Shaping a minibinder against GspS-beta

A tyrosine at the end of a strand, just where the chain turns into a loop, is the landmark of this site on GspS-beta, the pilot lipoprotein of the Vibrio type II secretion system. The rest of the site is a largely nonpolar surface of strands and helices, with more tyrosines and a few charges. All the structures and outcomes described here come from prediction, and none has been measured.

The target sequence is: MVGLLCSALSILTLSGCASNDEQARQLEILASNRAGILSAGLPLEYGPLQVMSATAKRHVIEIMMIYNDSAPGAKPISDVVSASVSYYCNNPEIKSQLDKGLLYRIKLRNSRGQLMVDEYISAPSCATK

The starting binder, 82 residues in three helices, is: DDEDVEEIIAAIVELIPYFIFAEDNPDIDELLAIMFRAFARYFRKAGKSGKSSKSRRYWEKMDDSLEERMERRLRAILALAQ

The binder's first helix presents Glu14 to target Arg34 and lays Leu15, Tyr18, Phe19 and Phe21 across the nonpolar surface. The following loop and second helix gather around the landmark, target Tyr46, while the third helix reaches target Tyr87. Each round alters the best design so far, called the parent.

Round 1 makes the changes Glu23Asp and Asp24Lys, and the modelled interaction gets stronger. In the binder's loop, Glu23 rests against target Tyr46 and Pro48, whereas the shorter Asp23 leaves the proline and hydrogen bonds to the tyrosine. Lys24 loses a backbone hydrogen bond to target Gly73 and only grazes target Lys75. The new bond may outweigh these losses, though neither change is tested alone. Both are carried forward.

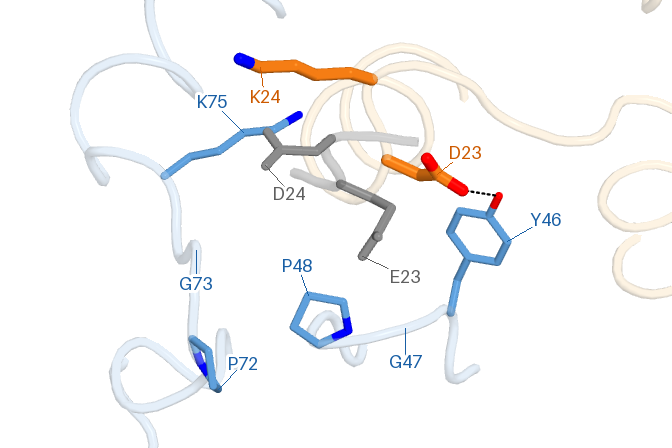
Glu23Asp and Asp24Lys near target Tyr46, Pro48, Gly73 and Lys75, with old side chains gray, new ones orange and target residues blue. Each close-up shows one of several predicted models, with close polar atoms joined by dashes; a bond that most other predictions lack is treated as absent in the text.

Round 2 tries Leu31Gln and Phe39Met, and the design ranks far lower. On the parent's second helix, Leu31 leans on target Tyr46 and Phe39 covers target Leu38 and Gly41. Neither replacement keeps a steady contact. Polar glutamine is probably a poor partner for the ring, and flexible methionine may cover the patch less well than phenylalanine.

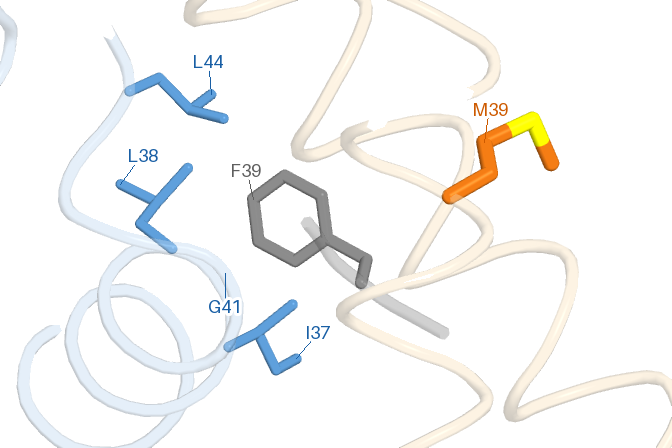
Phe39Met beside target Ile37, Leu38, Gly41 and Leu44.

With Phe39Tyr and Tyr42His in round 3, the modelled interaction gets weaker. Binder Tyr39 adds only a hydroxyl, yet it loses hold of target Leu38 and Gly41. Binder Tyr42 spans target Ile37 and Ala40, but the smaller histidine reaches only the alanine. Both changes add polarity where the target seems to prefer hydrocarbon.

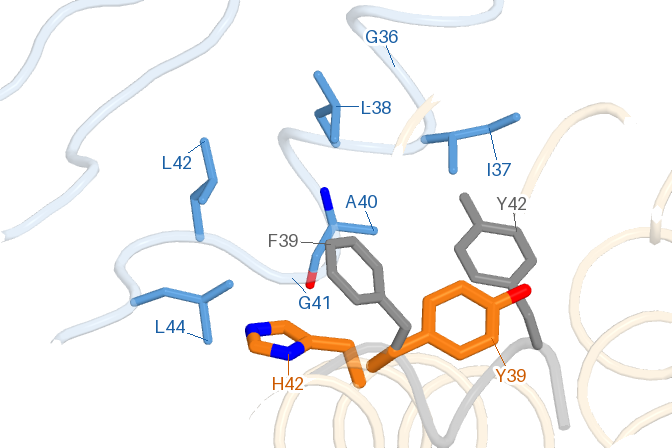
Phe39Tyr and Tyr42His near target Ile37, Leu38, Ala40 and Gly41.

Round 4 pairs Asp27Ile with Phe39Leu and ranks far lower. Binder loop position 27 only brushes target Tyr46 with either side chain. Leu39 gives up the phenylalanine's contacts, and binder Leu31 and Ile34 both come away from Tyr46, which suggests that the second helix sits differently.

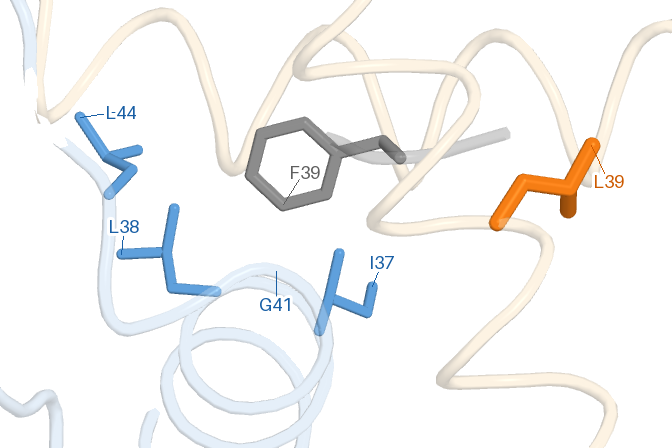
Phe39Leu with target Ile37, Leu38, Gly41 and Leu44.

In round 5, Glu14Asp and Phe19Ile weaken the modelled interaction. Binder Asp14 retains the salt bridge to target Arg34 and the hydrogen bonds to target Tyr88 and Tyr104. Binder Ile19 keeps target Tyr46 but loses target Leu44. That lost packing is the more visible cost, although a shorter acid could also hold the same bonds at a poorer geometry.

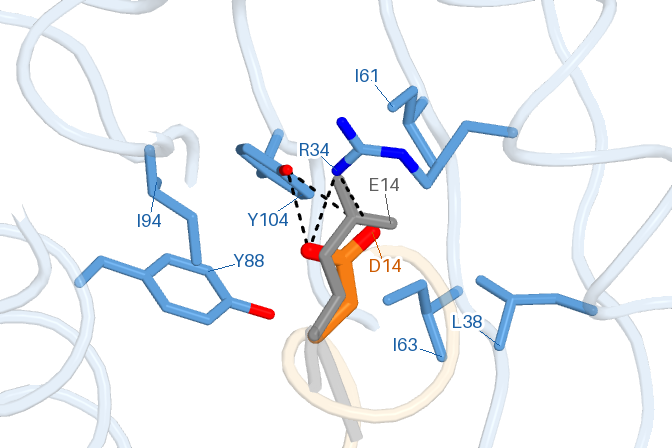
Glu14Asp among target Arg34, Tyr88, Ile94 and Tyr104.

Round 6 introduces Phe19Leu and Phe21Ile, and the modelled interaction gets much weaker. Binder Leu19 still meets target Leu44 and Tyr46, and adds Glu45. The parent's Phe21 lies against target Tyr67, Lys75, Asp79 and Val80, with a backbone hydrogen bond to Lys75, while Ile21 touches only target Val80 and Ala83. Binder Glu14 also loses its backbone bond to target Tyr88. Suspicion falls mainly on position 21, where a broad ring gives way to a compact side chain.

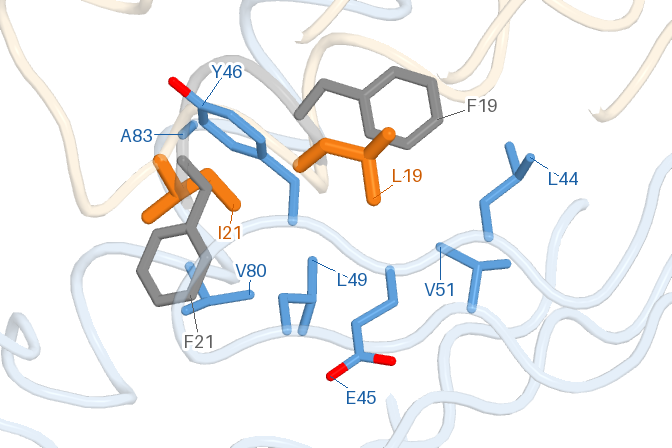
Phe19Leu and Phe21Ile near target Leu44, Tyr46, Val80 and Ala83.

Phe19Trp and Phe39Leu follow in round 7, and the result ranks far lower. Despite its size, binder Trp19 touches only target Tyr46 and loses Leu44, so a larger ring need not mean more packing. Binder Leu39 again finds no lasting contact. Either loss could contribute.

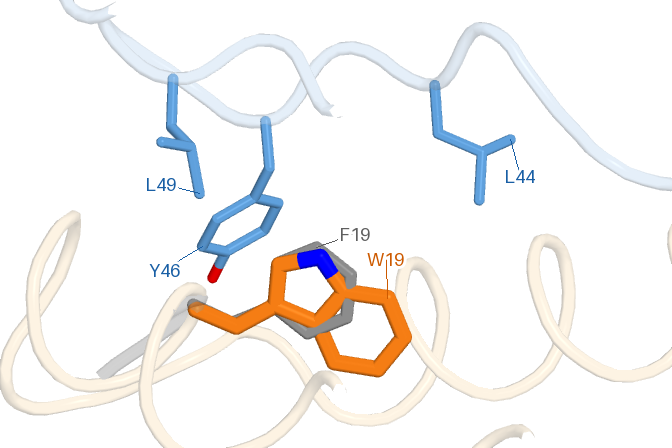
Phe19Trp beside target Leu44, Tyr46 and Leu49.

Round 8 combines Ala10Val with Glu14Leu and ranks far below the parent. The variant cannot be placed reliably on the target, so its contacts are unknown. In the parent, Ala10 merely skims target Arg34 and Glu93, while Glu14 pairs with Arg34 and hydrogen bonds to target Tyr104. Leucine can make neither side-chain bond, a plausible cause, though the valine may share the blame.

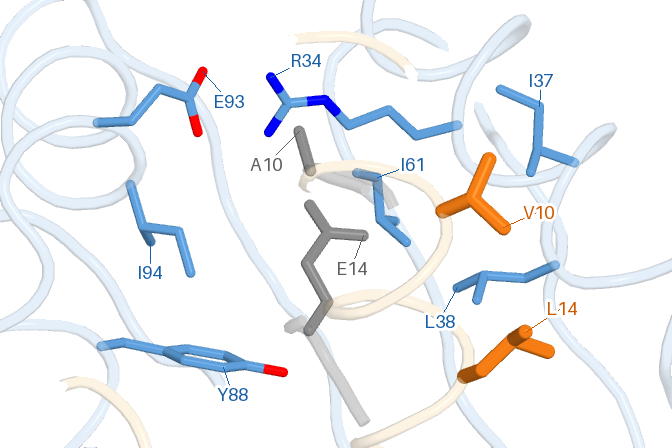
Ala10Val and Glu14Leu laid onto the parent's pose, near target Arg34, Tyr88 and Glu93.

Round 9 brings Glu7Met and Ile12Phe, and the modelled interaction gets weaker. Both first-helix positions lie at the fringe of the interface. Met7 loses the glutamate's faint contact with target Asn33, Arg34 and Ile37, and Phe12, like the isoleucine, hardly reaches target Leu38. Nearby, binder Ala11 gains a backbone hydrogen bond to target Arg34 but stops packing against that residue, Ile37 and Leu38. The changes may disturb the close fit between the two helices.

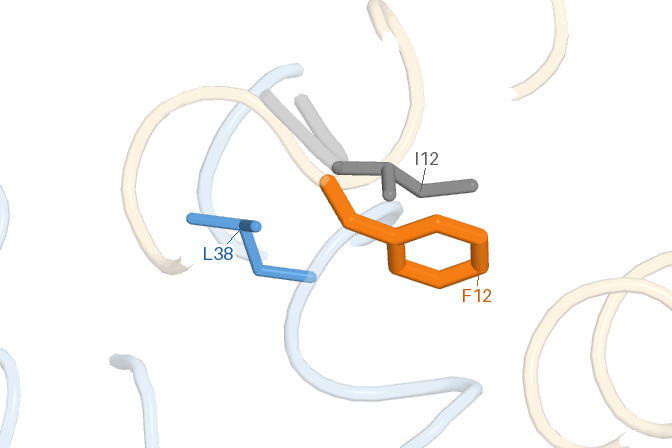
Ile12Phe next to target Leu38.

With Ala10Asn and Tyr18Gln, round 10 ranks lower. Binder Asn10 gains a hydrogen bond to target Glu93. Binder Tyr18 nestles among target Met65, Val80, Ser84, Tyr88 and Ile106, and glutamine preserves its hydrogen bond to Tyr88 but packs only against Met65. Hydrogen bonds apparently do not make up for the ring that fills this pocket.

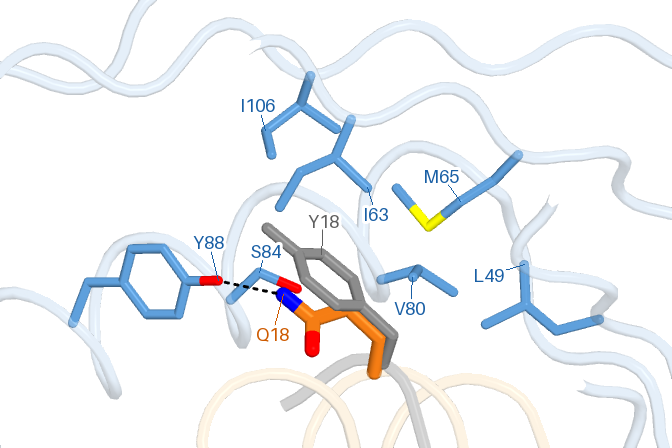
Tyr18Gln among target Met65, Val80, Ser84, Tyr88 and Ile106.

Round 11 tests Ile8Met and Ile16Trp, and the modelled interaction becomes much weaker. Binder Met8 improves on a marginal contact with target Ile37, and Trp16 meets target Tyr87 as the isoleucine does. These local contacts do not explain the drop. Farther away, binder Phe39 parts from target Leu38 and Gly41, so the added bulk may shift the helices.

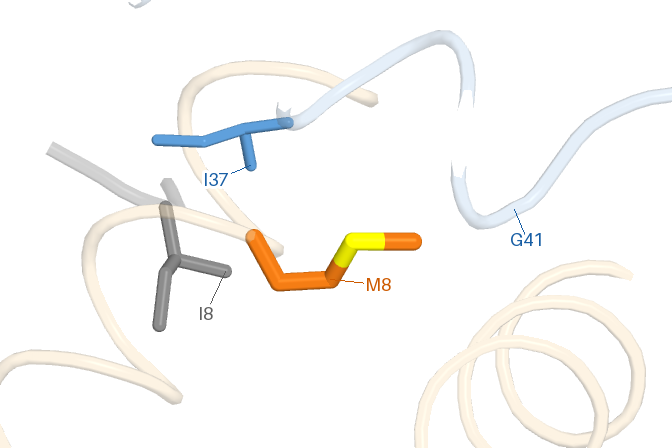
Ile8Met near target Ile37 and Gly41.

In round 12, Phe19Met and Ile34Tyr give a design that ranks lower. Binder Met19 preserves contact with target Leu44 and Tyr46. On the second helix, Ile34 touches the same pair, but Tyr34 keeps only Leu44, and binder Val13 and Ile16 lose target Tyr87. A tyrosine may be too bulky here, though its effect cannot be separated from the methionine's.

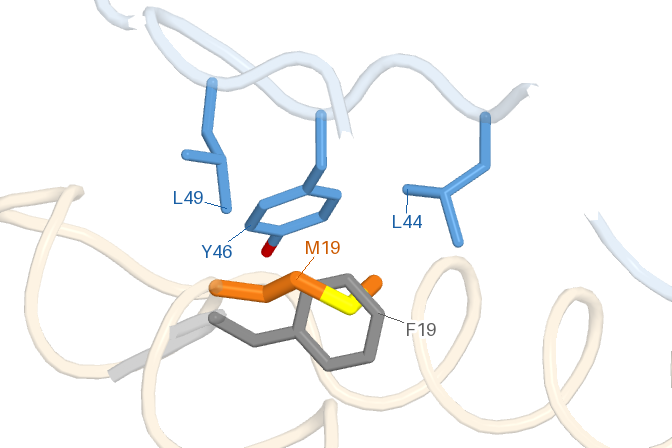
Phe19Met beside target Leu44, Tyr46 and Leu49.

Round 13 applies Ile8Lys and Tyr42Met, and the modelled interaction gets stronger. Binder Lys8 stays at the margin of target Ile37, where a charge can probably remain in water. Binder Met42 keeps the tyrosine's contacts with target Ile37 and Ala40 and adds Gly41, perhaps because a flexible nonpolar chain molds to this shallow surface. The credit belongs to the pair, and both join Asp23 and Lys24 in the new parent.

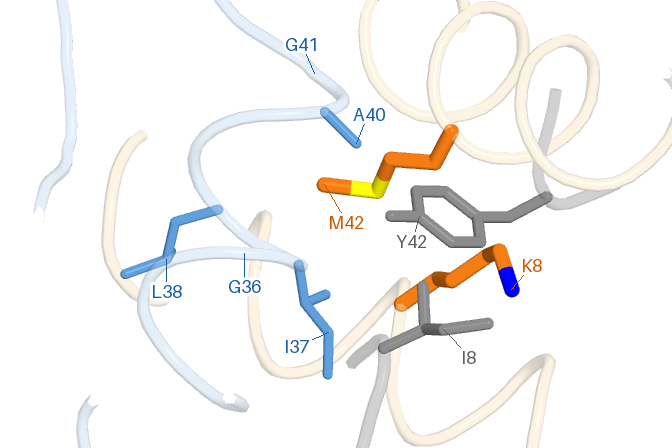
Ile8Lys and Tyr42Met near target Ile37, Ala40 and Gly41.

Round 14 makes Phe21Ile and Lys24Glu, and the design ranks far lower. In this parent Phe21 lies against target Val80, Ala83, Ser84 and Tyr87. Ile21 keeps those neighbors and adds a backbone hydrogen bond to target Lys75, while binder position 24 bonds to the backbone of target Gly73 before and after. The contacts explain little, although, as in round 6, Ile21 comes with loss of the backbone bond between binder Glu14 and target Tyr88.

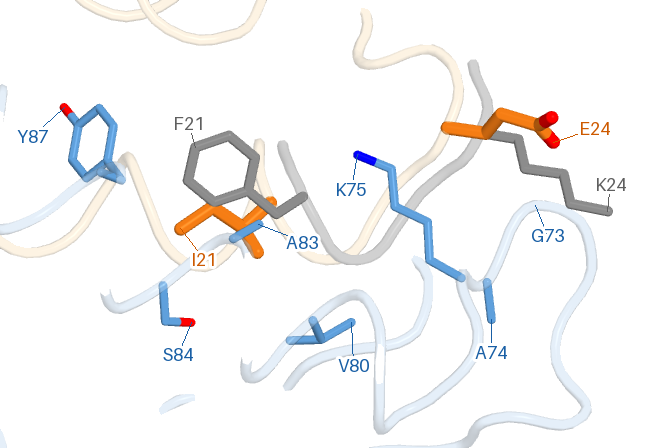
Phe21Ile and Lys24Glu with target Gly73, Lys75, Val80, Ala83 and Tyr87.

Leu31His and Ile77Phe, in round 15, leave the modelled interaction much weaker. No trustworthy binding arrangement emerges. In the parent, Leu31 rests on target Tyr46 and Ile77, on the third helix, rests on target Tyr87. A more polar histidine at one tyrosine or a bulkier ring at the other could upset the fit.

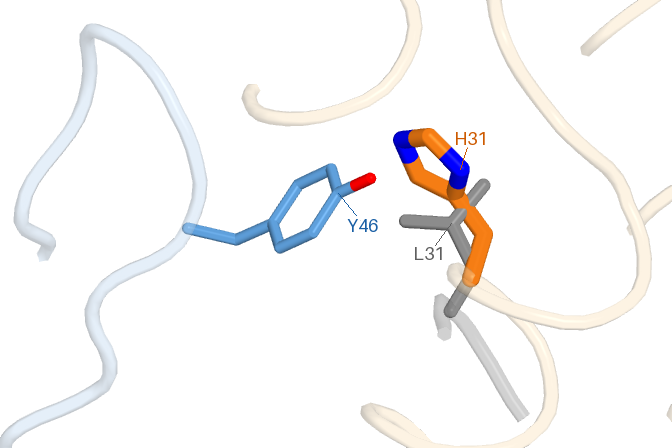
Leu31His beside target Tyr46.

Round 16 tries Pro17Met and Phe21Val, and the ranking is essentially unchanged. Binder Val21 retains target Val80 and Ala83 but gives up Ser84 and Tyr87. One helical turn away, Pro17 touches only target Tyr87, whereas Met17 also reaches Ser84 and Tyr88. The methionine may cover what the valine vacates. With no clear gain, the parent stays.

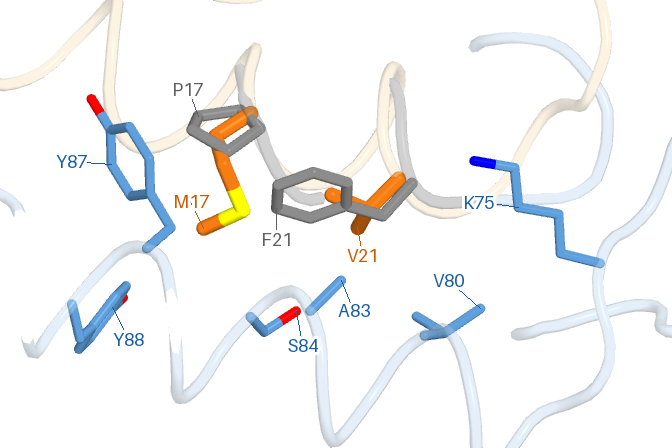
Pro17Met and Phe21Val near target Val80, Ala83, Ser84, Tyr87 and Tyr88.

Round 17 pairs Ala10Glu with Phe19Leu, and the design ranks higher. Binder Leu19 holds target Leu44, Tyr46 and Leu49 while losing the ring's contacts with Glu45 and Val51. Binder Glu10 sits near the like charge of target Glu93, so neither change offers an obvious local benefit. The first helix may settle better, since Val13 gains a backbone hydrogen bond to target Tyr87, Glu14 packs against target Tyr88, and Leu15 reaches target Leu44. Both changes are kept, and the tolerance of Leu19 adds to the suspicion of Ile21 in round 6.

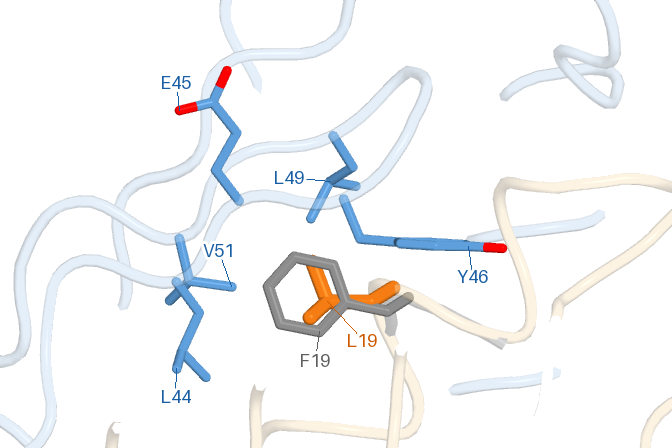
Phe19Leu among target Leu44, Glu45, Tyr46, Leu49 and Val51.

This design is the best overall and ranks far higher than the start. It carries Ile8Lys, Ala10Glu, Phe19Leu, Glu23Asp, Asp24Lys and Tyr42Met.

Its sequence is: DDEDVEEKIEAIVELIPYLIFADKNPDIDELLAIMFRAFARMFRKAGKSGKSSKSRRYWEKMDDSLEERMERRLRAILALAQ

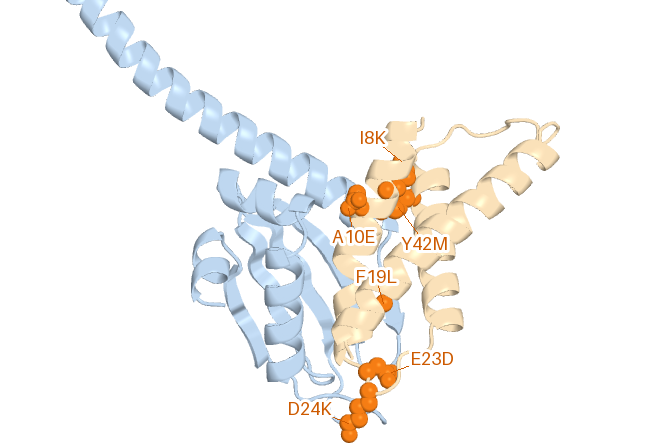
The whole final complex, with the target pale blue, the binder pale orange and side chains that differ from the start as orange spheres.

For this target, the predictions favor a first helix that combines a polar anchor with broad nonpolar packing, although paired changes make each single preference an inference. Binder position 14 is best served by glutamate, facing target Arg34 and Tyr104. Position 18 suits a tyrosine that fills the pocket by target Met65 and bonds to target Tyr88. Position 21 suits phenylalanine, with valine tolerated alongside binder Met17, and position 19 accepts leucine or phenylalanine spanning target Leu44 and Tyr46.

Around target Tyr46, the predictions favor binder Asp23 and the aliphatic Leu31 and Ile34. They also favor a flexible nonpolar residue at binder position 42, over target Ala40 and Gly41, and the best design keeps Ile77 against target Tyr87. Binder Phe39 is worth retaining because every design that replaces it ranks lower, even though it makes no steady target contact in the final model. The things to avoid are removing the acid at binder position 14, trading the ring at 18 for glutamine or the ring at 21 for isoleucine, putting polar side chains at 31, and adding aromatic bulk at 12, 16, 19, 34 or 77.